Biochemist: The starting design is a 73-residue minibinder against a DUF2314 domain-containing protein from Planctomycetia.

Target: MTSLTQQLSDQSFANGYALVDGVKMNAENPGNFQIPPPVLKRHVKVGHFIELRIDSLRFSVHDDAVEKCYCSLCNGEANKPILGHEHPAALMPLPTQDVPSRGWGEDFWVQVIERDENHFRAVVDNPLVETRLHELQLGDPIFFHEDHILAVHGSHRKEIVLGMEPHDLKELAEWLESIRR

Starting design: REAVRAFLRSLSFEELVRFLLFVREKDGDIKSIRRSPEGDGYIFITEDDDEYFVPFEDLGIDDDDDDIFLPPQ

Computed backbone of the complex, before any changes:
């Protein structure tokens, strides 16, 4: 059986979509992009619901976008994502960016089926809006790294805390103090 | 026992973490919990019948801790 690490490495999505690395986004956007602390992510188990994000820089919105899409980097009019009726059937590739940005995409929930250290297999648990673009849909298997976890569903957070060892509780309490400012 | 679990579920995430850390420093498991007569905190009794007071201000009662796990919009 192929390892979860290998399955994640082999995973790809259409139209330049990729899972968002929450640790990288948090580090590059201090104060503006919150993620769960490592102690909470370490306690995620089979059956838990986890929030991920999939996005593509191909479909970003620019502040100075005009009504029609003339930009090779942004295919939308002002405040509009690029939709199929405004683009040719073959979408243009996006250039590589040096700094992560929030492209056009969506947050979604998955239910964890398997965990091996910091790698996961899960099933997509909600209908997605842009399946025609990224080809991911409700019920699909999905693989991810602990760093992709953007949220642990509120229904699980208290149960996780109730089962924590004292040193983990202290770590979590210190993290909560660190973000109160 | 069921009252204790209902109490724990009623706490916000941050309140629960602070409460458990406080309780863990005491002997014995919690047997019962009630509000203080003055309404300024909780009183809990351990299985050893020791009584402790936890003021609301020590729990850091705030309404924002659910937001700390949401990604930015």
């Amino acid at each position: 059986m192929t390892s979860l690490t290998q399955q994640l490495s082999d995973q790809s999505f259409a139209n330049g979509y990729a899972l968002v690395d929450g640790v990288k986004m948090n580090a590059e956007n201090p104060g503006n992009f919150q993620i769960p602390p490592p102690v909470l992510k370490r306690h995620v188990k089979v059956g838990h619901f986890i929030e991920l994000r999939i996005d593509s820089l191909r479909f970003s919105v620019h502040d100075d976008a005009v009504e029609k899409c003339y930009c090779s980097l942004c295919n939308g009019e002002a405040n509009k994502p690029i939709l199929g009726h405004e683009h040719p059937a073959a979408l243009m590739p996006l250039p590589t960016q040096d700094v992560p940005s929030r492209g056009w995409g969506e947050d979604f929930w998955v239910q964890v089926i398997e965990r091996d250290e910091n790698h996961f297999r899960a099933v997509v648990d909600n209908p997605l809006v842009e399946t025609r673009l990224h080809e991911l849909q409700l019920g699909d298997p999905i693989f991810f790294h602990e760093d992709h976890i953007l949220a642990v569903h509120g229904s699980h957070r208290k149960e996780i805390v109730l089962g924590m060892e004292p040193h983990d509780l202290k770590e979590l309490a210190e993290w909560l103090e660190s973000i109160r400012r | 026992r069921e009252a204790v679990r209902a109490f724990l579920r009623s706490l916000s995430f941050e309140e629960l973490v602070r409460f458990l850390l406080f309780v863990r420093e005491k002997d014995g498991d919690i047997k019962s919990i009630r509000r203080s007569p003055e309404g300024d905190g909780y009183i809990f009794i351990t299985e050893d019948d020791d009584e402790y007071f936890v003021p609301f201000e020590d729990l850091g009662i705030d309404d924002d801790d659910d937001d700390i796990f949401l990604p930015p919009q």

How does it sit?

Structural biologist: All the structures and binding outcomes here are computed, not measured. The binder's second helix lays Phe13, Leu16, Val17 and Leu20 across a hydrophobic patch formed by target Val161, Leu162, Leu169, Leu172, Ala173 and Leu176. Binder Arg9 and Leu11 make backbone hydrogen bonds to target Lys158, and in the binder's tail, Ile68 and Phe69 rest against target Trp175.

Biochemist: What happens with the binder swaps V17W and D62W?

Structural biologist: They are predicted to weaken binding. Val17 nestles among target Val161, Leu172, Ala173 and Leu176, while Asp62 has no steady partner. The candidate cannot be placed reliably. Tryptophan may be too bulky for valine's niche, though neither swap is isolated.

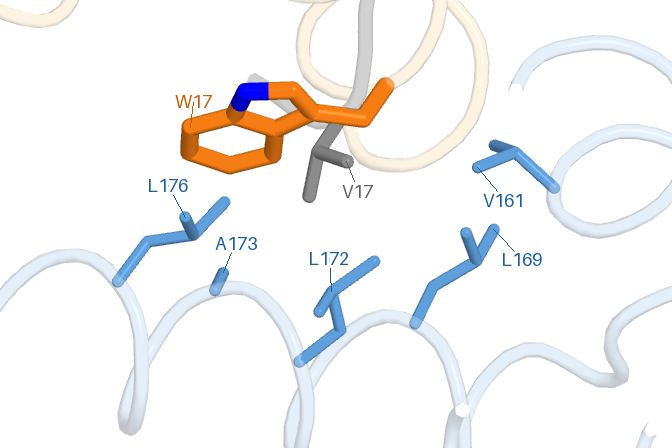
V17W beside target Val161, Leu172, Ala173 and Leu176, with the old side chain gray, the new one orange and target residues blue. Dashes in these pictures mark polar contacts in a single prediction; the text follows the consensus of the predictions, so the two can differ.

Biochemist: And F69Y with P71L?

Structural biologist: Predicted binding is about the same, so the starting design remains the incumbent, our best so far. Phe69 lies against target Pro36, Pro37, Leu40, Arg157 and Trp175, and Pro71 against target Glu51. Neither replacement keeps a steady contact, which suggests these tail interactions are dispensable here.

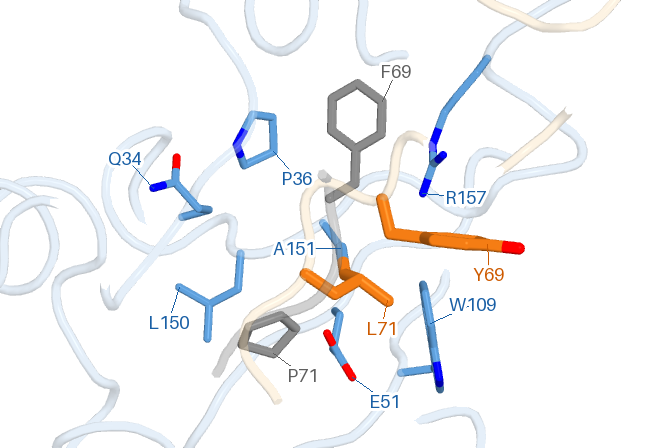
F69Y and P71L near target Pro36, Glu51 and Arg157.

Biochemist: What about R9M, in the first helix?

Structural biologist: That is predicted to strengthen binding, and it carries forward. Methionine preserves the backbone hydrogen bond to target Lys158 and adds side-chain contact with Lys158 and Leu162. Covering that nonpolar surface probably explains the gain.

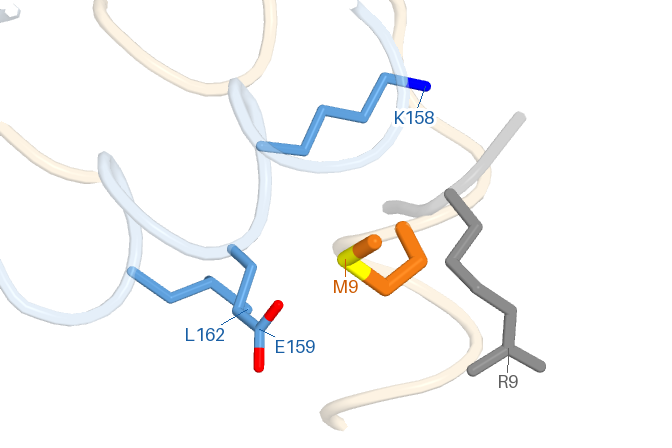
R9M beside target Lys158, Glu159 and Leu162.

Biochemist: How do L11V, F13H, I68M and F69Y fare together?

Structural biologist: They are predicted to weaken binding greatly. No dependable arrangement emerges, so I can't describe new contacts. One suspect is the smaller, more polar histidine replacing Phe13, which covers target Val161 and Leu172, but the other swaps could contribute.

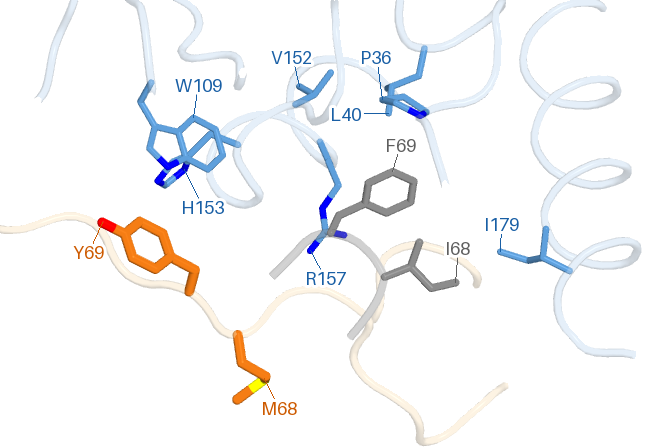
F69Y and I68M, laid onto the earlier design's pose, near target Leu40, Arg157 and Ile179.

Biochemist: And L11M, D62A, L70N and Q73N?

Structural biologist: This set is predicted to strengthen binding and becomes the incumbent. Met11 keeps the backbone bond to target Lys158, Ala62 gives up a salt bridge that Asp62 has by now formed with target Arg180, and neither asparagine finds a partner. These contacts don't explain the improvement.

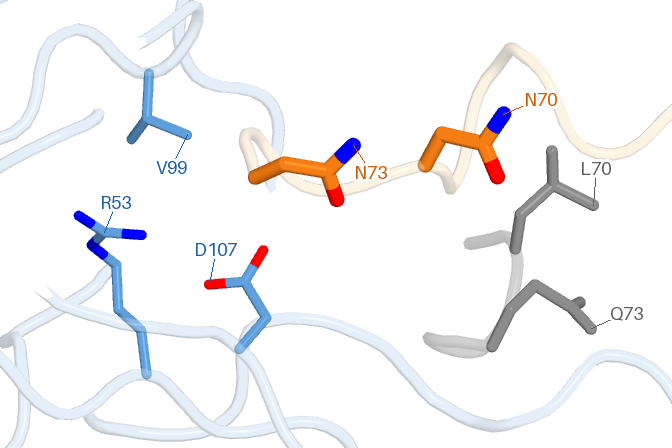
Q73N and L70N, with the old binder laid onto the new pose, near target Arg53, Val99 and Asp107.

Biochemist: What does I68L do?

Structural biologist: It leaves predicted binding essentially unchanged and isn't kept. Isoleucine touches target Trp175 and Leu176, whereas leucine touches Leu176 and Ile179, apparently an even hydrophobic trade.

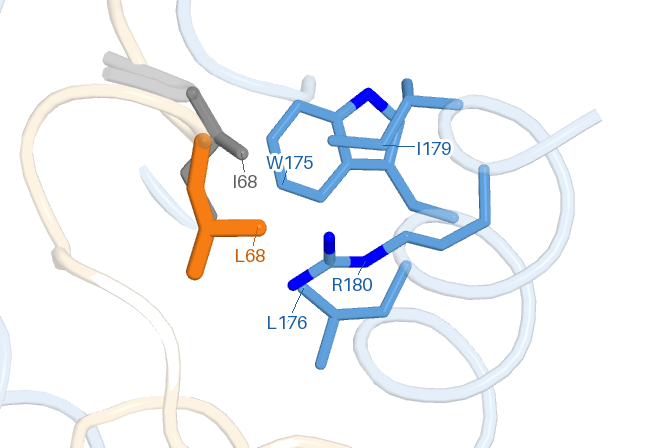
I68L beside target Trp175, Leu176 and Ile179.

Biochemist: And F13Q?

Structural biologist: That swap alone is predicted to weaken binding sharply. Phe13 spreads its ring over target Arg157, Val161, Leu172 and Leu176, and with glutamine the binder has no convincing placement. A polar amide is a poor cover for a greasy surface, so I infer that the ring is an anchor.

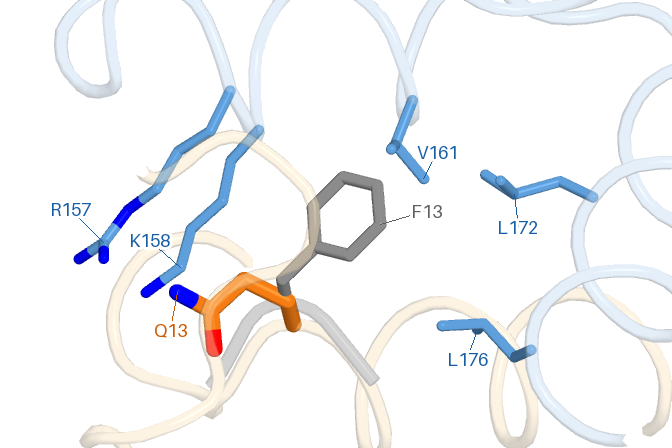
F13Q among target Arg157, Val161, Leu172 and Leu176.

Biochemist: What comes of G28L with P71D?

Structural biologist: The pair is predicted to strengthen binding, and both stay. Pro71 only grazes target Gln34, but Asp71 forms a salt bridge with target Arg157. Leu28 makes no lasting contact, although binder Arg24 gains a hydrogen bond to the backbone of target Met164. Either new interaction could matter.

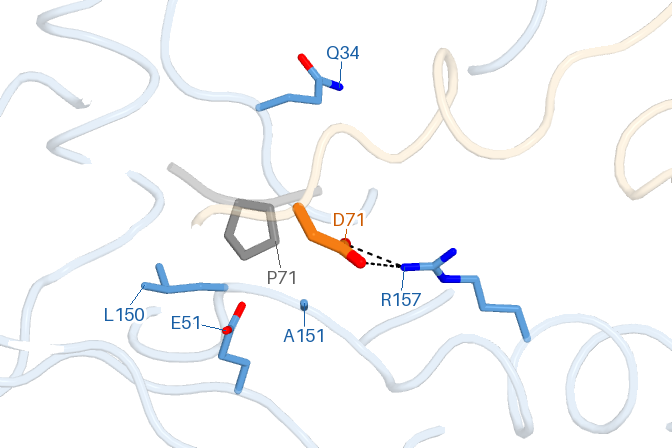
P71D near target Gln34, Glu51 and Arg157.

Biochemist: How about R5S, E14L, E25R and N73D?

Structural biologist: Together they are predicted to weaken binding substantially. Ser5 loses arginine's contact with target Leu162, and Arg25 brings a positive charge close to target Lys170. Leu14 still meets target Leu176, and position 73 stays unengaged. Lost coverage and charge repulsion are plausible causes.

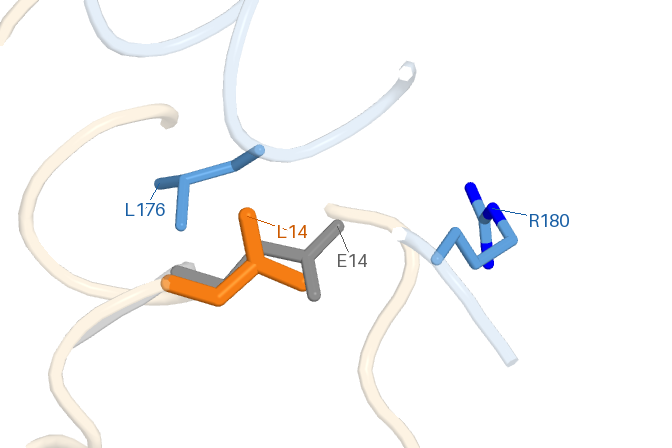
E14L beside target Leu176 and Arg180.

Biochemist: And R5I with L8F?

Structural biologist: Predicted binding weakens. Phe8 contacts target Leu162 as leucine does, but Ile5 only brushes that residue, and binder Met9 loses hold of it. The first helix seems to need a good fit around target Leu162 more than extra hydrophobicity.

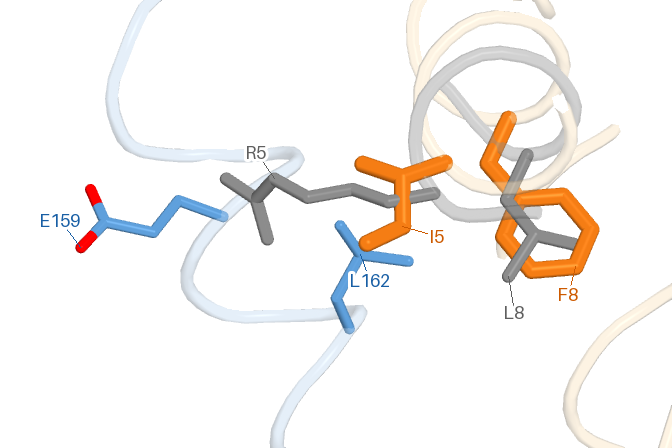
L8F and R5I beside target Glu159 and Leu162.

Biochemist: What does I68L do on the present incumbent?

Structural biologist: Again, predicted binding hardly moves, and isoleucine stays. Leucine retains target Leu176 but lets go of Trp175, suggesting that this particular contact adds little.

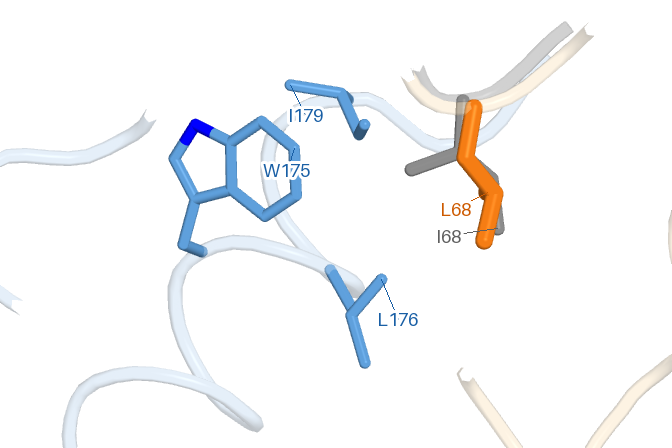
I68L near target Trp175, Leu176 and Ile179.

Biochemist: What about L16A, L21F, R24L and D71S?

Structural biologist: This candidate is predicted to weaken binding severely. Its placement is uncertain, so I can only reason from the incumbent. Alanine shortens Leu16, which covers target Val161 and Leu162, and phenylalanine adds bulk by target Leu169 and Lys170. Leu24 cannot make arginine's side-chain hydrogen bonds to the target backbone, and Ser71 lacks the charge that pairs with target Arg157. Any of these could hurt.

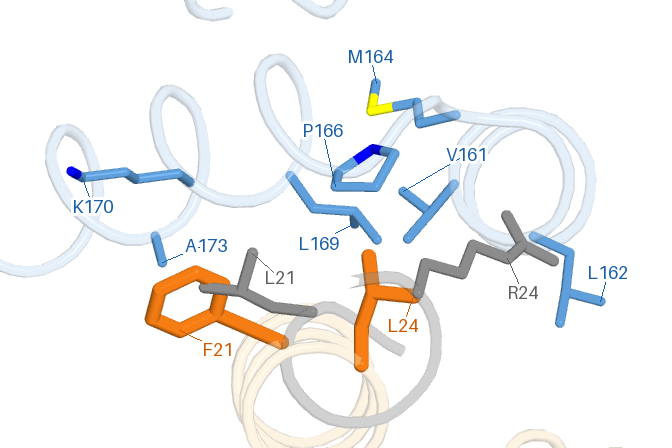
R24L and L21F near target Leu162, Met164, Pro166, Leu169 and Lys170.

Biochemist: And M9R, K26R, I61P and D67S?

Structural biologist: They are predicted to strengthen binding, and all enter the incumbent. Unlike the starting arginine, this Arg9 touches target Leu162 and forms a salt bridge with Glu159, so the surrounding design seems to affect what suits the position. The other new residues make little or no contact. Meanwhile, binder Asp64, Asp65 and Asp66 pair with target Lys158, Arg180 and Arg157, respectively, as Ile68 leaves target Trp175 and Leu176. A rearranged tail may help, but no single swap can take the credit.

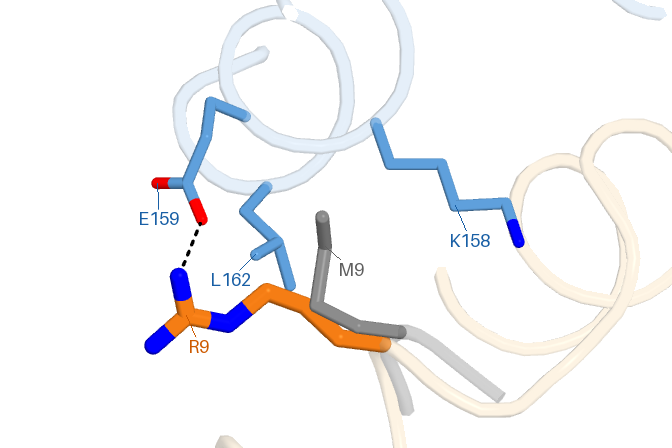
M9R beside target Lys158, Glu159 and Leu162.

Biochemist: How do R9E, F13M, E14N and F69Y turn out?

Structural biologist: They are predicted to weaken binding. Glu9 and Asn14 forfeit salt bridges to target Glu159 and Arg180, and Met13 misses target Leu172 and Leu176, which the ring reaches. Tyr69 adds contact with target Pro37 and Leu40, but the gains apparently don't compensate.

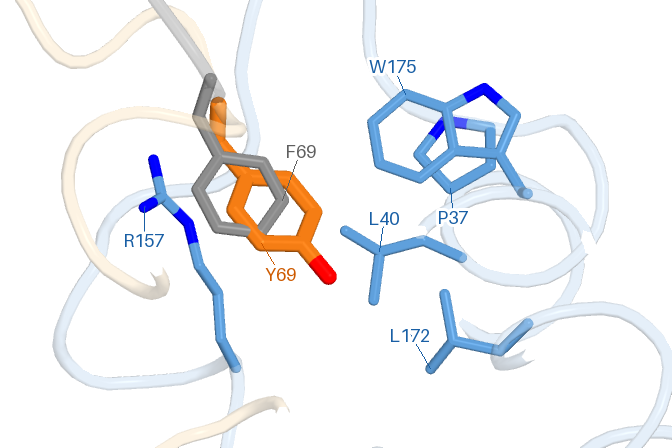
F69Y among target Pro37, Leu40, Arg157 and Trp175.

Biochemist: And R1S, I43V, D50N and N73Q?

Structural biologist: Predicted binding holds level, so the incumbent stands. None of these positions steadily engages the target before or after. Binder Asn70 picks up target Gln34, and Asp71 regains target Arg157, without evident benefit.

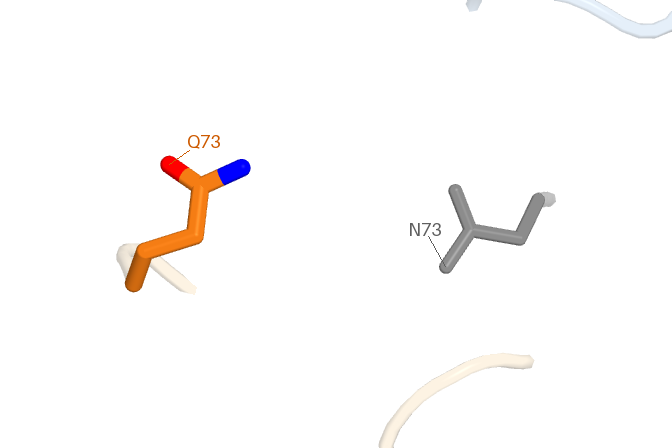
N73Q, with the old binder laid onto the new pose and no target residue near enough to draw.

Biochemist: What about V17I with F69E?

Structural biologist: That pair is predicted to weaken binding markedly. Ile17 keeps valine's neighbours, while Glu69 leaves target Trp175 and forms a salt bridge with Arg157. The binder shifts, and Phe13 loses target Leu172 and Leu176. Extra bulk at 17 may displace the helix, consistent with the tryptophan candidate, but the tail swap could also be responsible.

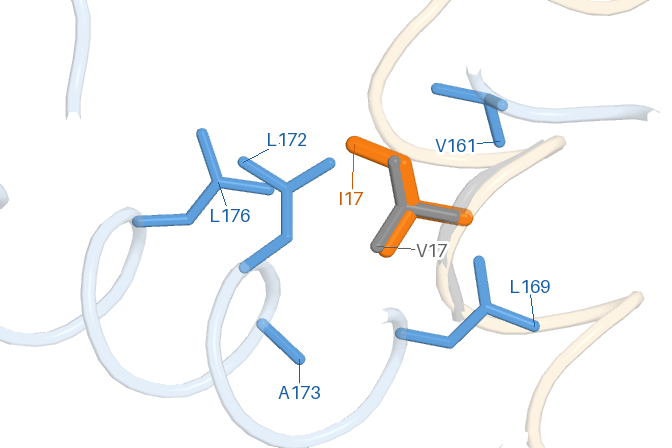
V17I among target Val161, Leu172, Ala173 and Leu176.

Biochemist: And L8Q with L21K?

Structural biologist: Much weaker binding is predicted. Gln8 scarcely reaches target Leu162, and Lys21 trades target Leu169 for Ala173 while staying beside Lys170. Binder Arg9 and Phe13 also lose target Leu162 and Leu176, respectively. Polar replacements probably loosen the edges of the hydrophobic patch.

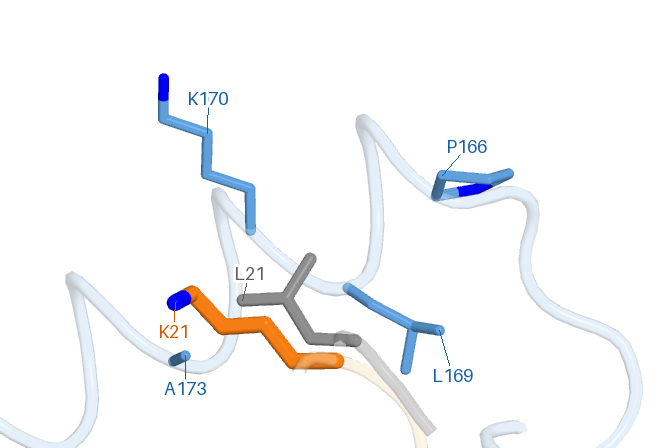
L21K near target Leu169, Lys170 and Ala173.

Biochemist: What happens with R24S, E25A, D65E and D66E?

Structural biologist: The combination is predicted to weaken binding. Ser24 still touches target Pro166 but loses Leu169 and the hydrogen bonds to the backbone of Leu162 and Met164. Position 25 has little contact to lose. Glu65 takes over target Arg157 from position 66, and the tail's salt bridges to target Lys158 and Arg180 disappear. Either region could account for the decline.

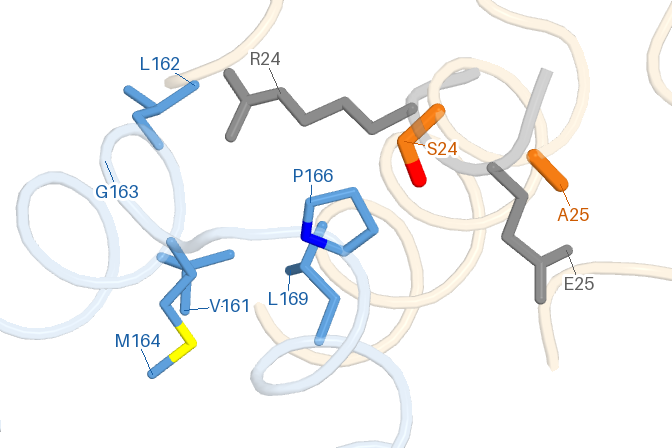
R24S and E25A near target Leu162, Met164, Pro166 and Leu169.

Biochemist: Which design is best overall?

Structural biologist: The incumbent, which is predicted to bind far more strongly than the start and has a confidently modelled interface. It carries L11M, K26R, G28L, I61P, D62A, D67S, L70N, P71D and Q73N, with position 9 back at arginine.

Final design: REAVRAFLRSMSFEELVRFLLFVRERDLDIKSIRRSPEGDGYIFITEDDDEYFVPFEDLGPADDDDSIFNDPN

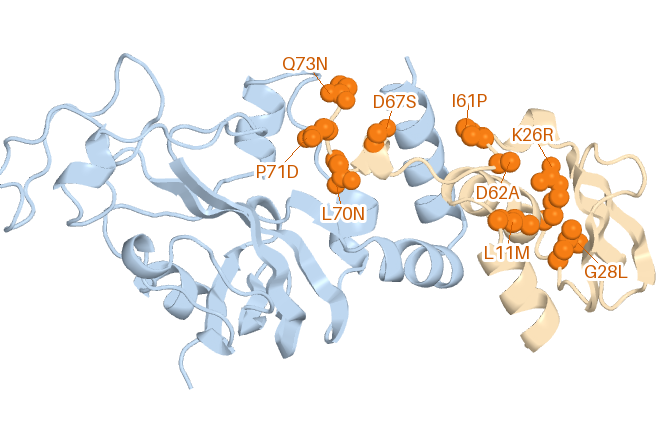
The final complex, with the target pale blue, the binder pale orange and side chains that differ from the start as orange spheres.

Biochemist: So what does this target want from a binder?

Structural biologist: The predictions favor a closely fitted hydrophobic helix face: phenylalanine at 13, a compact valine at 17, and leucines at 16, 20 and 21. The case for Phe13 is clearest, since a lone swap tests it. They also favor covering target Leu162 with binder Leu8 and long side chains at 5 and 9, where arginines can pair with target Glu159 as well.

Around that core, the favored design has Arg24 reaching the target backbone, backbone bonds from 9 and 11 to target Lys158, and acidic residues at 14 and 64 to 66 facing target Arg157, Lys158 and Arg180. Position 68 accepts isoleucine or leucine.

The predictions argue against a polar residue at 13. Less certainly, because those swaps come in groups, they disfavor extra bulk at 17, polar residues at 8 and 21, losing arginine at 24, and a positive charge at 25 beside target Lys170.